# Antibody substitutions against a lipoyl-binding domain

The target is a bacterial lipoyl-binding domain-containing protein.

Target sequence (residues cited without a prefix): MGRVALEGAALSLRAPMPGLVLRVLVAEGEQVHPGRPLVVIEAMKMENELRAAGAGLVRRVLVAPGDAVEKGALLVELGPGAR

Starting antibody Fv (heavy chain H: and light chain L:, each numbered sequentially): VH: QVQLVQSGAEVKKPGSSVKVSCKASGGSLTYYNVGWVRQAPGQGLEWVGSVFLPTGTANYARKFQGRVTITADKSSNIAYMELTSLRFEDTAVYYCARIGGYNPYTGETTARHALDVWGQGTTVTVSS VL: QSALTQPPSASGSPGQSVTISCTGTYNDIGYNDYVSWYQQHAGKVPKLMIFEVSKRPSGVPDRFSGSKSGNTASLTVSGLQAEDEADYYCSSRVGSTTIYVFGGGTKLTVL

In silico complex, binder last:
């Protein structure tokens, strides 16, 4: 029995602030490492590159370029993954 | 209250083009996507495509790729849909609609990922 | 040919509940929670009734409710009233795109 599901879910990418999605840098099924850029949003006329907080498998990508997101919106769902 | 007002009805010949406008009043489209939906007589709703006003990025349903161009002028608060090489089956009411979301300048939150404000529709009739 | 399958008609008597289904693929419905429902009375523009599967815009009565299980979304109209007679369309955003698809529509008749 592993504990990876809780860690993966806790590391899913959520918007830290309201913004507009400019680019999506990962696809469903990719293995990501900590620091991997995932999504770029425009907030307050500045580009913000949002990065993986830990390792994981990209299970879903919930946003596309042009989406307006609010703080806390789920952007990329990460699940347990191999290193 | 945001309202979307579309340009008037058009009668077109096969092979020609039509360009429908969609102007917002009572609020800005600047931080939103605008979608286009059509409805042929007696038929259901059909997605055409959308444009994201901040960047002008457009996406089209596969059925319309190559014949449709969707644009916006965010400074004028207007979106446009142009459909070329018109056929009789393009006869329909064409709606614009705002895709709900978040406006970071006003803090307004609207019904996300859905068509929350609709234009009155523009009837396009293709006949010889 | 609609990407989402709805029954072409549904009916109920005043005060009853009616549920309208909307079935697609995983990519159409199961991938995300961006399902919406629209009511269209004859000769009128569509009106948003439900967004993000189950949320109601301001002004939509709570007798309209939505849900999703797997690749099937559902709209339930409880306490059916005469003014609920209309066409109902589901819609969903496809995968990680900004492309939407619609169901073929359901004509709801109040008996």
């Amino acid at each position: 029995m592993g504990r990876v599901a809780l860690e993966g879910a806790a590391l899913s990418l959520r918007a830290p602030m309201p913004g507009l999605v400019l680019r999506v840098l990962v696809a469903e099924g990719e293995q990501v490492h900590p620091g991997r850029p995932l999504v770029v949003i425009e907030a307050m006329k500045m580009e913000n590159e949002l990065r993986a907080a830990g390792a994981g498998l990209v299970r879903r990508v919930l946003v596309a370029p042009g989406d307006a997101v609010e703080k806390g919106a789920l952007l990329v769902e990460l699940g347990p993954g191999a290193r | 209250q945001v309202q979307l007002v579309q340009s008037g009805a058009e009668v077109k010949k096969p092979g020609s083009s039509v360009k429908v406008s969609c102007k917002a009043s009572g609020g800005s489209l600047t931080y939103y996507n605008v979608g286009w939906v059509r409805q042929a007589p007696g038929q259901g709703l059909e997605w055409v495509g959308s444009v994201f006003l901040p960047t002008g990025t457009a996406n089209y349903a596969r059925k319309f790729q190559g014949r449709v161009t969707i644009t916006a002028d965010k400074s004028s608060n207007i979106a446009y849909m142009e459909l070329t090489s018109l056929r009789f089956e393009d006869t329909a009411v064409y709606y614009c609609a705002r895709i709900g979301g978040y406006n970071p300048y006003t803090g307004e939150t609207t019904a996300r990922h859905a068509l929350d404000v609709w234009g009155q529709g523009t009837t396009v009739t293709v006949s010889s | 040919q609609s990407a989402l399958t709805q029954p072409p008609s549904a009916s109920g008597s005043p005060g009853q509940s009616v549920t309208i289904s909307c079935t697609g693929t995983y990519n159409d419905i199961g991938y995300n929670d961006y399902v919406s429902w629209y009511q269209q009375h004859a000769g009128k523009v569509p009106k948003l009734m439900i967004f993000e599967v189950s949320k109601r815009p301001s002004g939509v009565p709570d007798r309209f409710s939505g849900s999703k299980s797997g690749n099937t979304a559902s709209l339930t109209v409880s306490g059916l009233q005469a003014e609920d007679e209309a066409d109902y369309y589901c819609s969903s955003r496809v995968g990680s795109t900004t492309i939407y698809v619609f169901g073929g529509g359901t004509k709801l008749t109040v008996l």

All structures and binding changes here are computational predictions, and none has been checked by experiment.

## 1. L:Ser96→Arg

L:Ser96→Arg is predicted to impair binding, so the starting design remains the template, the best so far. The serine, in CDR-L3, rests against the target's Val61. With arginine, the antibody has no reliable modelled pose. A long, charged side chain may be hard to fit here, though there are no dependable contacts to confirm that.

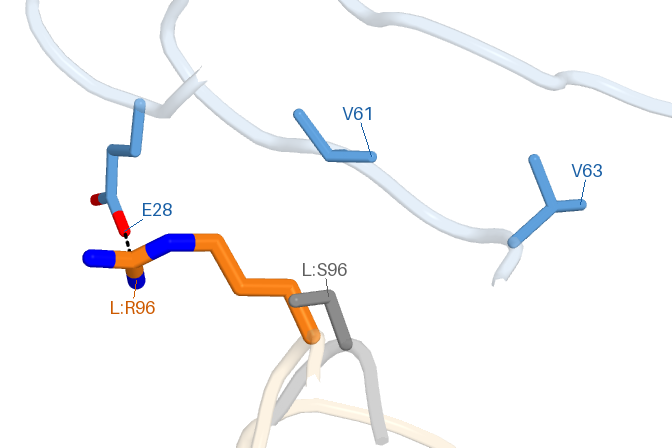
L:Ser96→Arg near Glu28, Val61 and Val63, with the old side chain gray, the new one orange and target residues blue. Throughout, dashed lines are the polar contacts of just the one model drawn; only those that persist from model to model count as bonds in the text.

## 2. L:Arg93→Asn

With L:Arg93→Asn, predicted binding goes down, and the template stays. This CDR-L3 arginine forms a salt bridge with Asp67 and a hydrogen bond to the Leu62 backbone. The variant cannot be placed with confidence, but asparagine is shorter and neutral, so losing the charge pair is a plausible cause.

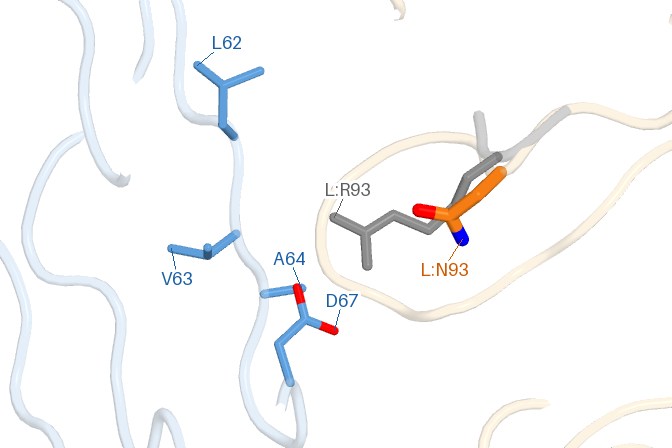
L:Arg93→Asn, laid onto the earlier pose, near Leu62, Ala64 and Asp67.

## 3. H:Phe52→Glu, H:Arg112→Tyr and L:Tyr34→Val

The model suggests that H:Phe52→Glu, H:Arg112→Tyr and L:Tyr34→Val together leave affinity far lower than before. None is kept.

In the template, H:Phe52 in CDR-H2 lies against Leu20 and Gly66, H:Arg112 in CDR-H3 pairs with Glu70, and L:Tyr34 in CDR-L1 hydrogen-bonds to the Leu62 backbone. The variant puts an acid at a nonpolar contact and removes both a positive charge and a hydroxyl. Its pose is uncertain, and the blame cannot be divided.

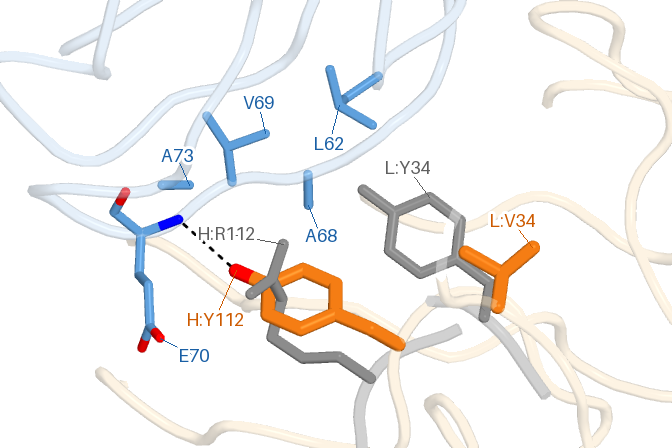
H:Arg112→Tyr and L:Tyr34→Val with Leu62, Ala68 and Glu70.

## 4. H:Pro54→Leu

The H:Pro54→Leu variant is predicted to perform better than the template and takes its place. The CDR-H2 proline only grazes Leu20, and the leucine only grazes Leu22, so the contacts explain little. Leucine may suit this nonpolar strand better, or removing proline may let the loop settle differently.

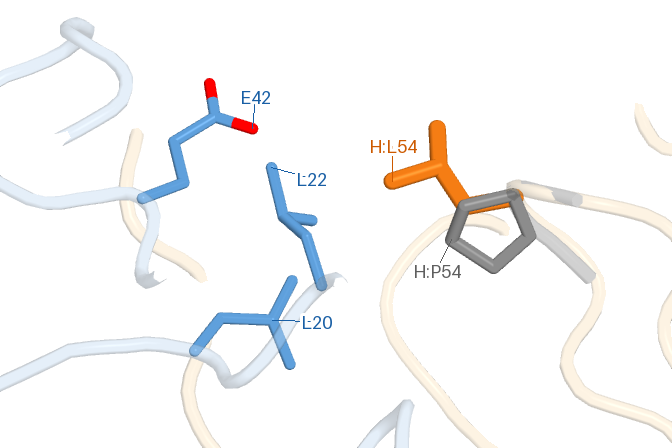
H:Pro54→Leu near Leu20, Leu22 and Glu42, with the old binder laid onto the new pose.

## 5. L:Tyr31→Asp

L:Tyr31→Asp is expected to weaken binding sharply and is dropped. This CDR-L1 tyrosine hydrogen-bonds to Glu28 and the Val61 backbone, bonds through its own backbone to Arg60, and leans on Arg60 and Leu62.

Aspartate trades all this for a salt bridge with Arg60, and L:Tyr34 stops packing against Leu62. The new pair apparently cannot cover the losses, and an acid may sit poorly near Glu28.

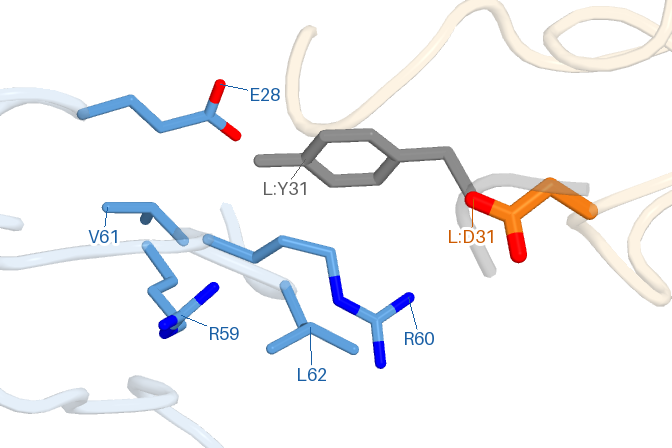
L:Tyr31→Asp among Glu28, Arg60, Val61 and Leu62.

## 6. L:Tyr31→Ile

The model estimates that L:Tyr31→Ile greatly diminishes binding, so tyrosine stays. Isoleucine merely brushes Arg60 and makes none of tyrosine's hydrogen bonds. L:Tyr34 loses Leu62 and H:Tyr102 loses Leu20, while H:Tyr105 gains contact with Glu42 and H:Arg112 with the Ala68 backbone.

Aspartate and isoleucine are both too short to follow tyrosine and lack a side-chain hydrogen-bond donor. That suggests the position needs to reach Glu28 and the Val61 backbone with a donor.

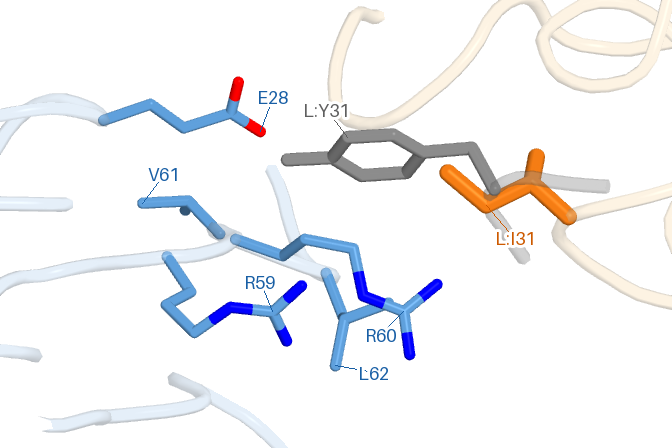
L:Tyr31→Ile beside Glu28, Arg60, Val61 and Leu62.

## 7. H:Thr55→Val, L:Tyr31→Arg and L:Tyr34→Lys

Together, H:Thr55→Val, L:Tyr31→Arg and L:Tyr34→Lys are predicted to improve binding, and all three enter the template.

In CDR-H2, H:Thr55 has no steady contact, whereas valine, with a methyl in place of the hydroxyl, packs against Leu22. H:Phe52 and H:Leu54 join it there. L:Arg31 gives up tyrosine's contacts with Arg60 and Leu62, but keeps the Val61 backbone bond and forms a salt bridge with Glu28. L:Lys34 only skims Leu62, losing tyrosine's packing and hydrogen bond. In CDR-H3, H:Tyr102 leaves Gly19 and Leu20, and H:Pro104 leaves Leu20.

The nonpolar cluster and the salt bridge are both plausible contributors, but no substitution can be credited alone.

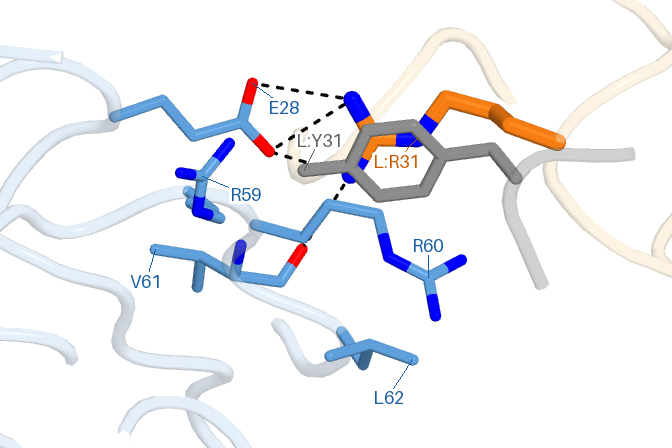
L:Tyr31→Arg with Glu28, Arg60, Val61 and Leu62.

## 8. H:Phe52→Tyr

With H:Phe52→Tyr, predicted binding stays about level, and the template keeps phenylalanine. Both rings cover Leu22, Pro65 and Gly66. Tyrosine lets go of Leu20, which H:Pro104 picks up. The ring seems to do the work, with the hydroxyl adding no hydrogen bond to the target.

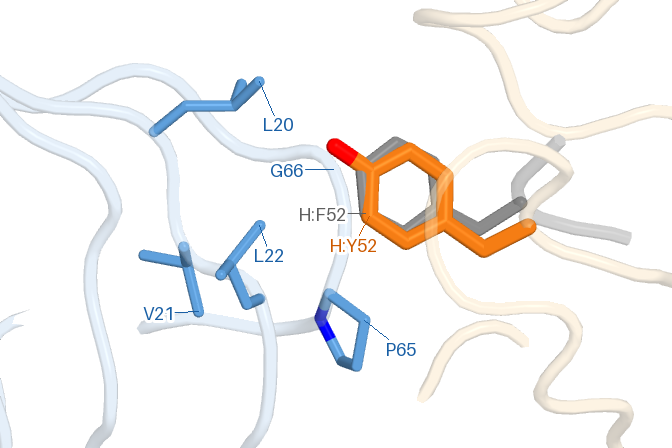
H:Phe52→Tyr against Leu20, Leu22, Pro65 and Gly66.

## 9. H:Asn33→Lys

The model suggests that H:Asn33→Lys leaves affinity lower than before, so it is set aside. The CDR-H1 asparagine hydrogen-bonds to the Pro65 backbone. Lysine keeps that bond, touches Gly66 and forms a salt bridge with Asp67. H:Tyr102 also gains Pro18 and Gly19, and H:Arg112 packs against Ala68.

However, H:Leu54 and H:Val55 both lose Leu22. Accommodating the longer side chain may cost more in nonpolar packing than the added contacts repay.

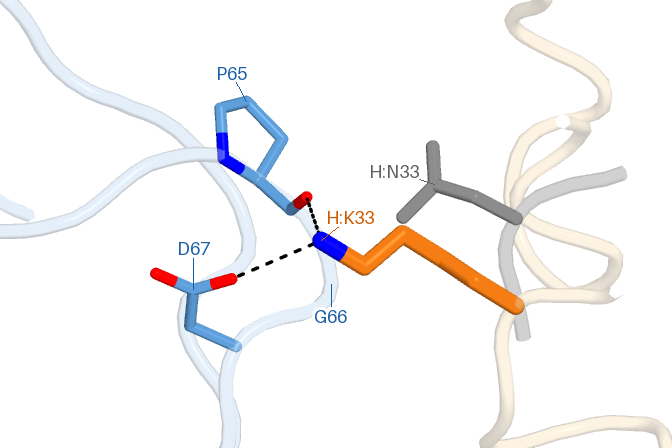
H:Asn33→Lys next to Pro65, Gly66 and Asp67.

## 10. H:Phe52→Tyr, L:Arg31→His and L:Arg93→Ile

The variant with H:Phe52→Tyr, L:Arg31→His and L:Arg93→Ile is predicted to perform far worse than the template and is discarded.

H:Tyr52 again holds Leu22, Pro65 and Gly66 without Leu20. Neither L:His31 nor L:Ile93 makes steady contact, so the light chain loses its salt bridges to Glu28 and Asp67 and its bond to the Val61 backbone. H:Arg112 takes up Asp67, while H:Leu54 slips off Leu22. Since H:Phe52→Tyr was about neutral alone, the lost arginines are the likelier cause.

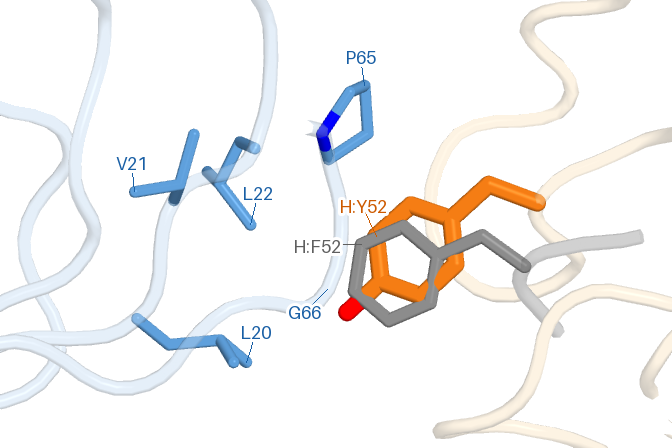
H:Phe52→Tyr in this variant, with Leu20, Leu22, Pro65 and Gly66.

## 11. H:Leu54→Ile

H:Leu54→Ile is expected to leave binding essentially unchanged, and leucine stays. Leucine packs against Leu22, whereas isoleucine lightly touches Leu22 and Glu42, and H:Pro104 gains Leu20. The exact branching of this side chain seems to matter little.

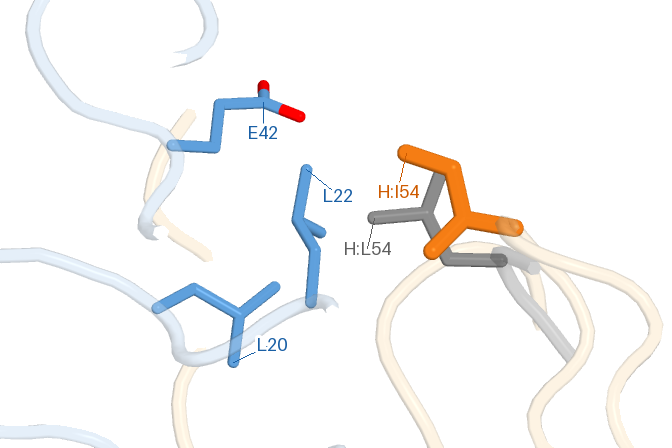
H:Leu54→Ile near Leu20, Leu22 and Glu42.

## 12. H:Leu54→Met

The model estimates that H:Leu54→Met does not appreciably change binding, so the template stands. Methionine lies against Leu22 just as leucine does. With three similarly sized nonpolar residues on a par, this looks like a forgiving contact.

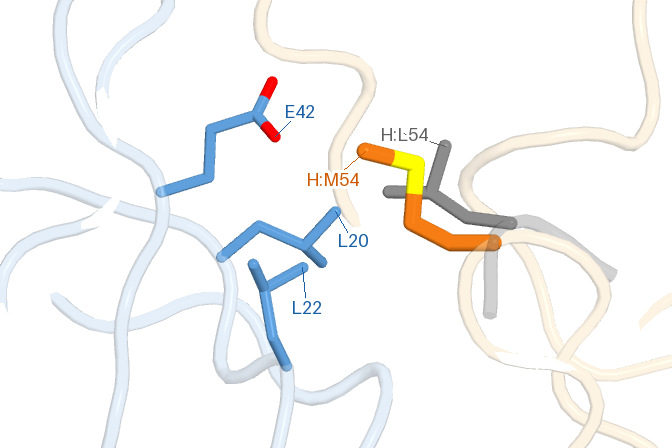
H:Leu54→Met near Leu20, Leu22 and Glu42.

## 13. H:Tyr102→Arg

H:Tyr102→Arg is predicted to improve binding and becomes part of the template. The CDR-H3 tyrosine rests on Ala68. Arginine preserves that contact and adds a salt bridge with Glu70, while H:Tyr105 gains a hydrogen bond to the Lys45 backbone. Arginine plausibly suits this spot because its hydrocarbon stem can pack while its charged tip reaches the acid.

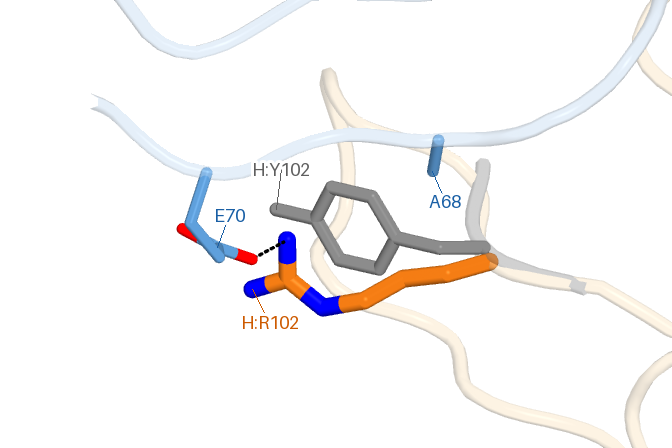
H:Tyr102→Arg with Ala68 and Glu70.

## 14. L:Ser96→Leu

With L:Ser96→Leu, predicted binding falls, and serine is retained. Both residues touch Val61, but with leucine present, L:Arg31 loses its bond to the Val61 backbone. Given the earlier arginine result here, bulk at this position may crowd the neighboring contacts, even when it is nonpolar.

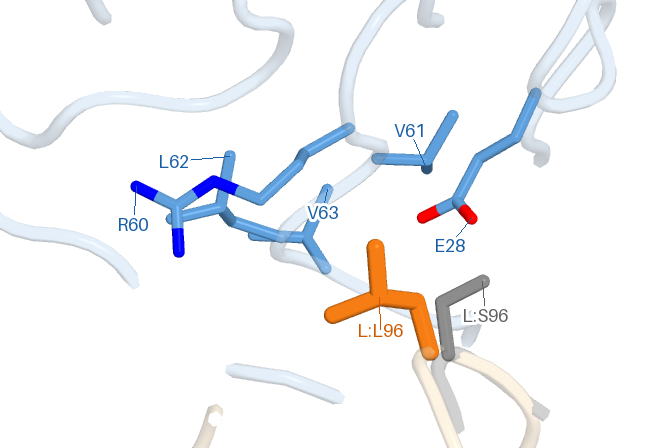
L:Ser96→Leu near Glu28, Val61 and Val63.

## 15. H:Phe52→Tyr, L:Arg31→Trp and L:Ser96→Met

The model suggests that H:Phe52→Tyr, L:Arg31→Trp and L:Ser96→Met leave affinity far below the template's. None is carried forward.

H:Tyr52 keeps Pro65 and Gly66 but loses Leu20 and Leu22. L:Trp31 lies against Arg60 and Leu62, giving up arginine's bonds to Glu28 and Val61, while L:Met96 touches Val61 as serine does. The links from H:Arg102 to Glu70 and from H:Tyr105 to the Lys45 backbone also disappear. Aromatic packing seems a poor replacement for polar bonds at L:31, though this variant does not isolate it.

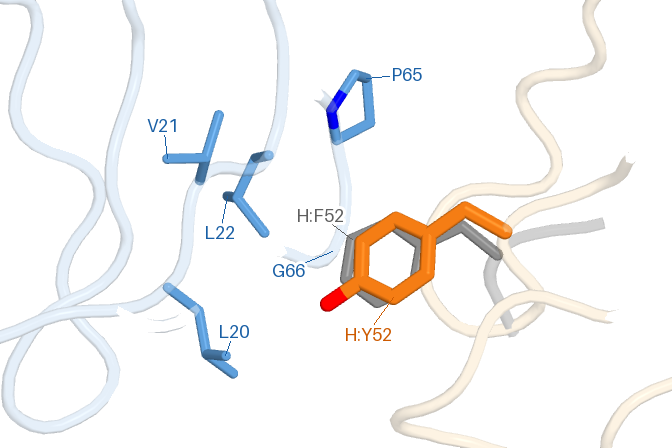
H:Phe52→Tyr in this combination, with Leu20, Leu22, Pro65 and Gly66.

## 16. H:Tyr31→Glu, H:Leu54→Ile and H:Tyr105→Phe

The variant with H:Tyr31→Glu, H:Leu54→Ile and H:Tyr105→Phe is predicted to perform worse than the template, which stays.

H:Glu31 in CDR-H1 still touches Leu20, and H:Ile54 still touches Leu22. In CDR-H3, H:Tyr105 packs against Glu42 and Lys45, hydrogen-bonding to the former and to the backbone of the latter. Phenylalanine makes neither bond and rests on Leu20 and Glu42, while H:Pro104 gains Gly19. Isoleucine was tolerated alone, so suspicion falls on the missing hydroxyl, the new acid beside Leu20, or both.

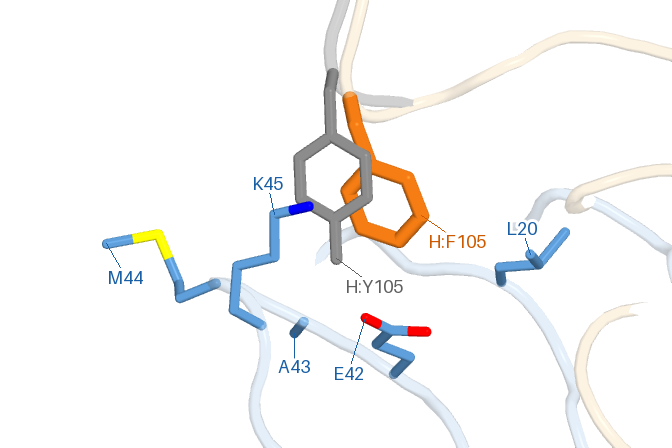
H:Tyr105→Phe among Leu20, Glu42, Met44 and Lys45.

## 17. L:Thr98→Leu

L:Thr98→Leu is expected to leave binding about where it is and is not adopted. The CDR-L3 threonine just grazes Ala64 and Pro65, and leucine packs against both. Closer contact with this target loop brings no evident benefit, and the contacts do not show why.

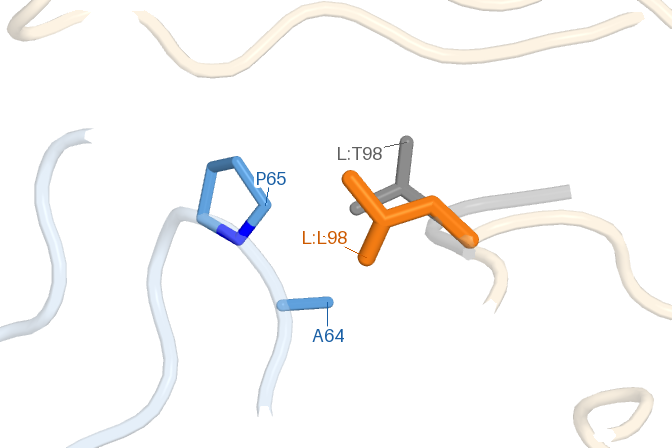
L:Thr98→Leu beside Ala64 and Pro65.

## 18. H:Tyr105→Ser, L:Arg93→Ser and L:Ser96→Ala

The model estimates that H:Tyr105→Ser, L:Arg93→Ser and L:Ser96→Ala together greatly diminish binding, leaving the template unchanged.

Neither new serine holds a steady contact, so the interactions of H:Tyr105 with Glu42 and Lys45 vanish along with the L:Arg93 salt bridge to Asp67. L:Ala96 still touches Val61. The two large truncations are the likely cause, though their shares are unknown.

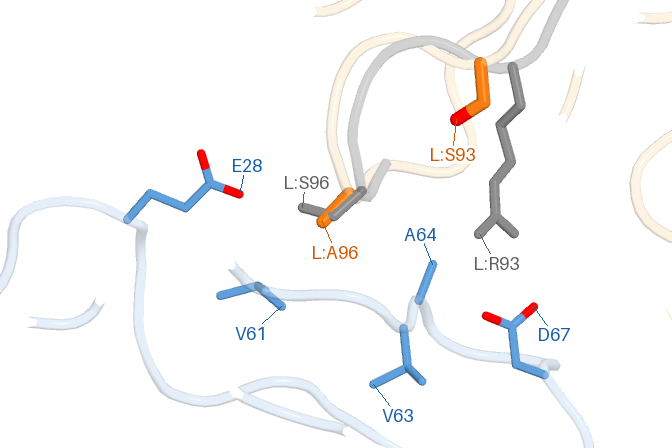
L:Ser96→Ala and L:Arg93→Ser with Glu28, Val61, Val63 and Asp67.

## The final design and the target's preferences

The best design is the template from variant 13, carrying H:Pro54→Leu, H:Thr55→Val, H:Tyr102→Arg, L:Tyr31→Arg and L:Tyr34→Lys. It is predicted to bind far better than the starting antibody, with a confidently modelled interface.

Final sequence: VH: QVQLVQSGAEVKKPGSSVKVSCKASGGSLTYYNVGWVRQAPGQGLEWVGSVFLLVGTANYARKFQGRVTITADKSSNIAYMELTSLRFEDTAVYYCARIGGRNPYTGETTARHALDVWGQGTTVTVSS VL: QSALTQPPSASGSPGQSVTISCTGTYNDIGRNDKVSWYQQHAGKVPKLMIFEVSKRPSGVPDRFSGSKSGNTASLTVSGLQAEDEADYYCSSRVGSTTIYVFGGGTKLTVL

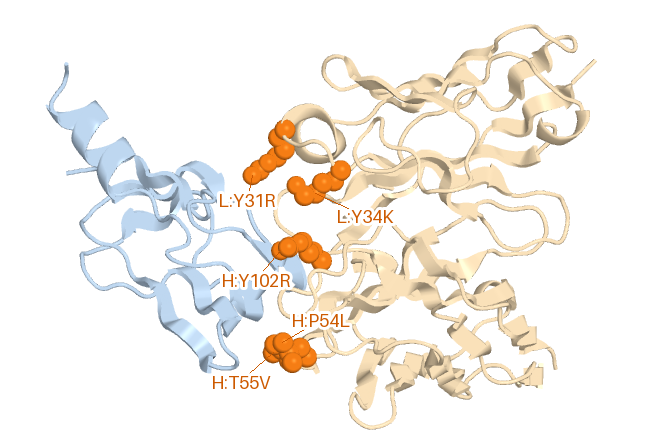
The final complex, with the target pale blue, the binder pale orange and side chains that differ from the start as orange spheres.

The predictions favor nonpolar cover over the target's Leu20 and Leu22. That comes from aromatic rings at H:31 and H:52, valine at H:55, and leucine, isoleucine or methionine at H:54.

Around that patch, they favor long, positive side chains facing the target's acids: L:Arg31 at Glu28, L:Arg93 at Asp67 and H:Arg102 at Glu70. Hydrogen bonds complete the interface, from H:Tyr105 to Glu42 and the Lys45 backbone, and from H:Asn33, H:Arg112 and L:Arg31 to the backbones of Pro65, Ala68 and Val61, respectively. Support for H:Val55, L:Arg31 and H:Tyr105 comes from combined substitutions, so their individual value is less certain.

The predictions argue against bulk at L:96, against removing the L:93 arginine, and against any L:31 residue that fails to bond with Glu28 and the Val61 backbone. They also caution against adding a salt bridge at the expense of existing contacts, as with aspartate at L:31 or lysine at H:33. The favored kind of substitution, like arginine at H:102, adds an interaction while preserving the packing already there.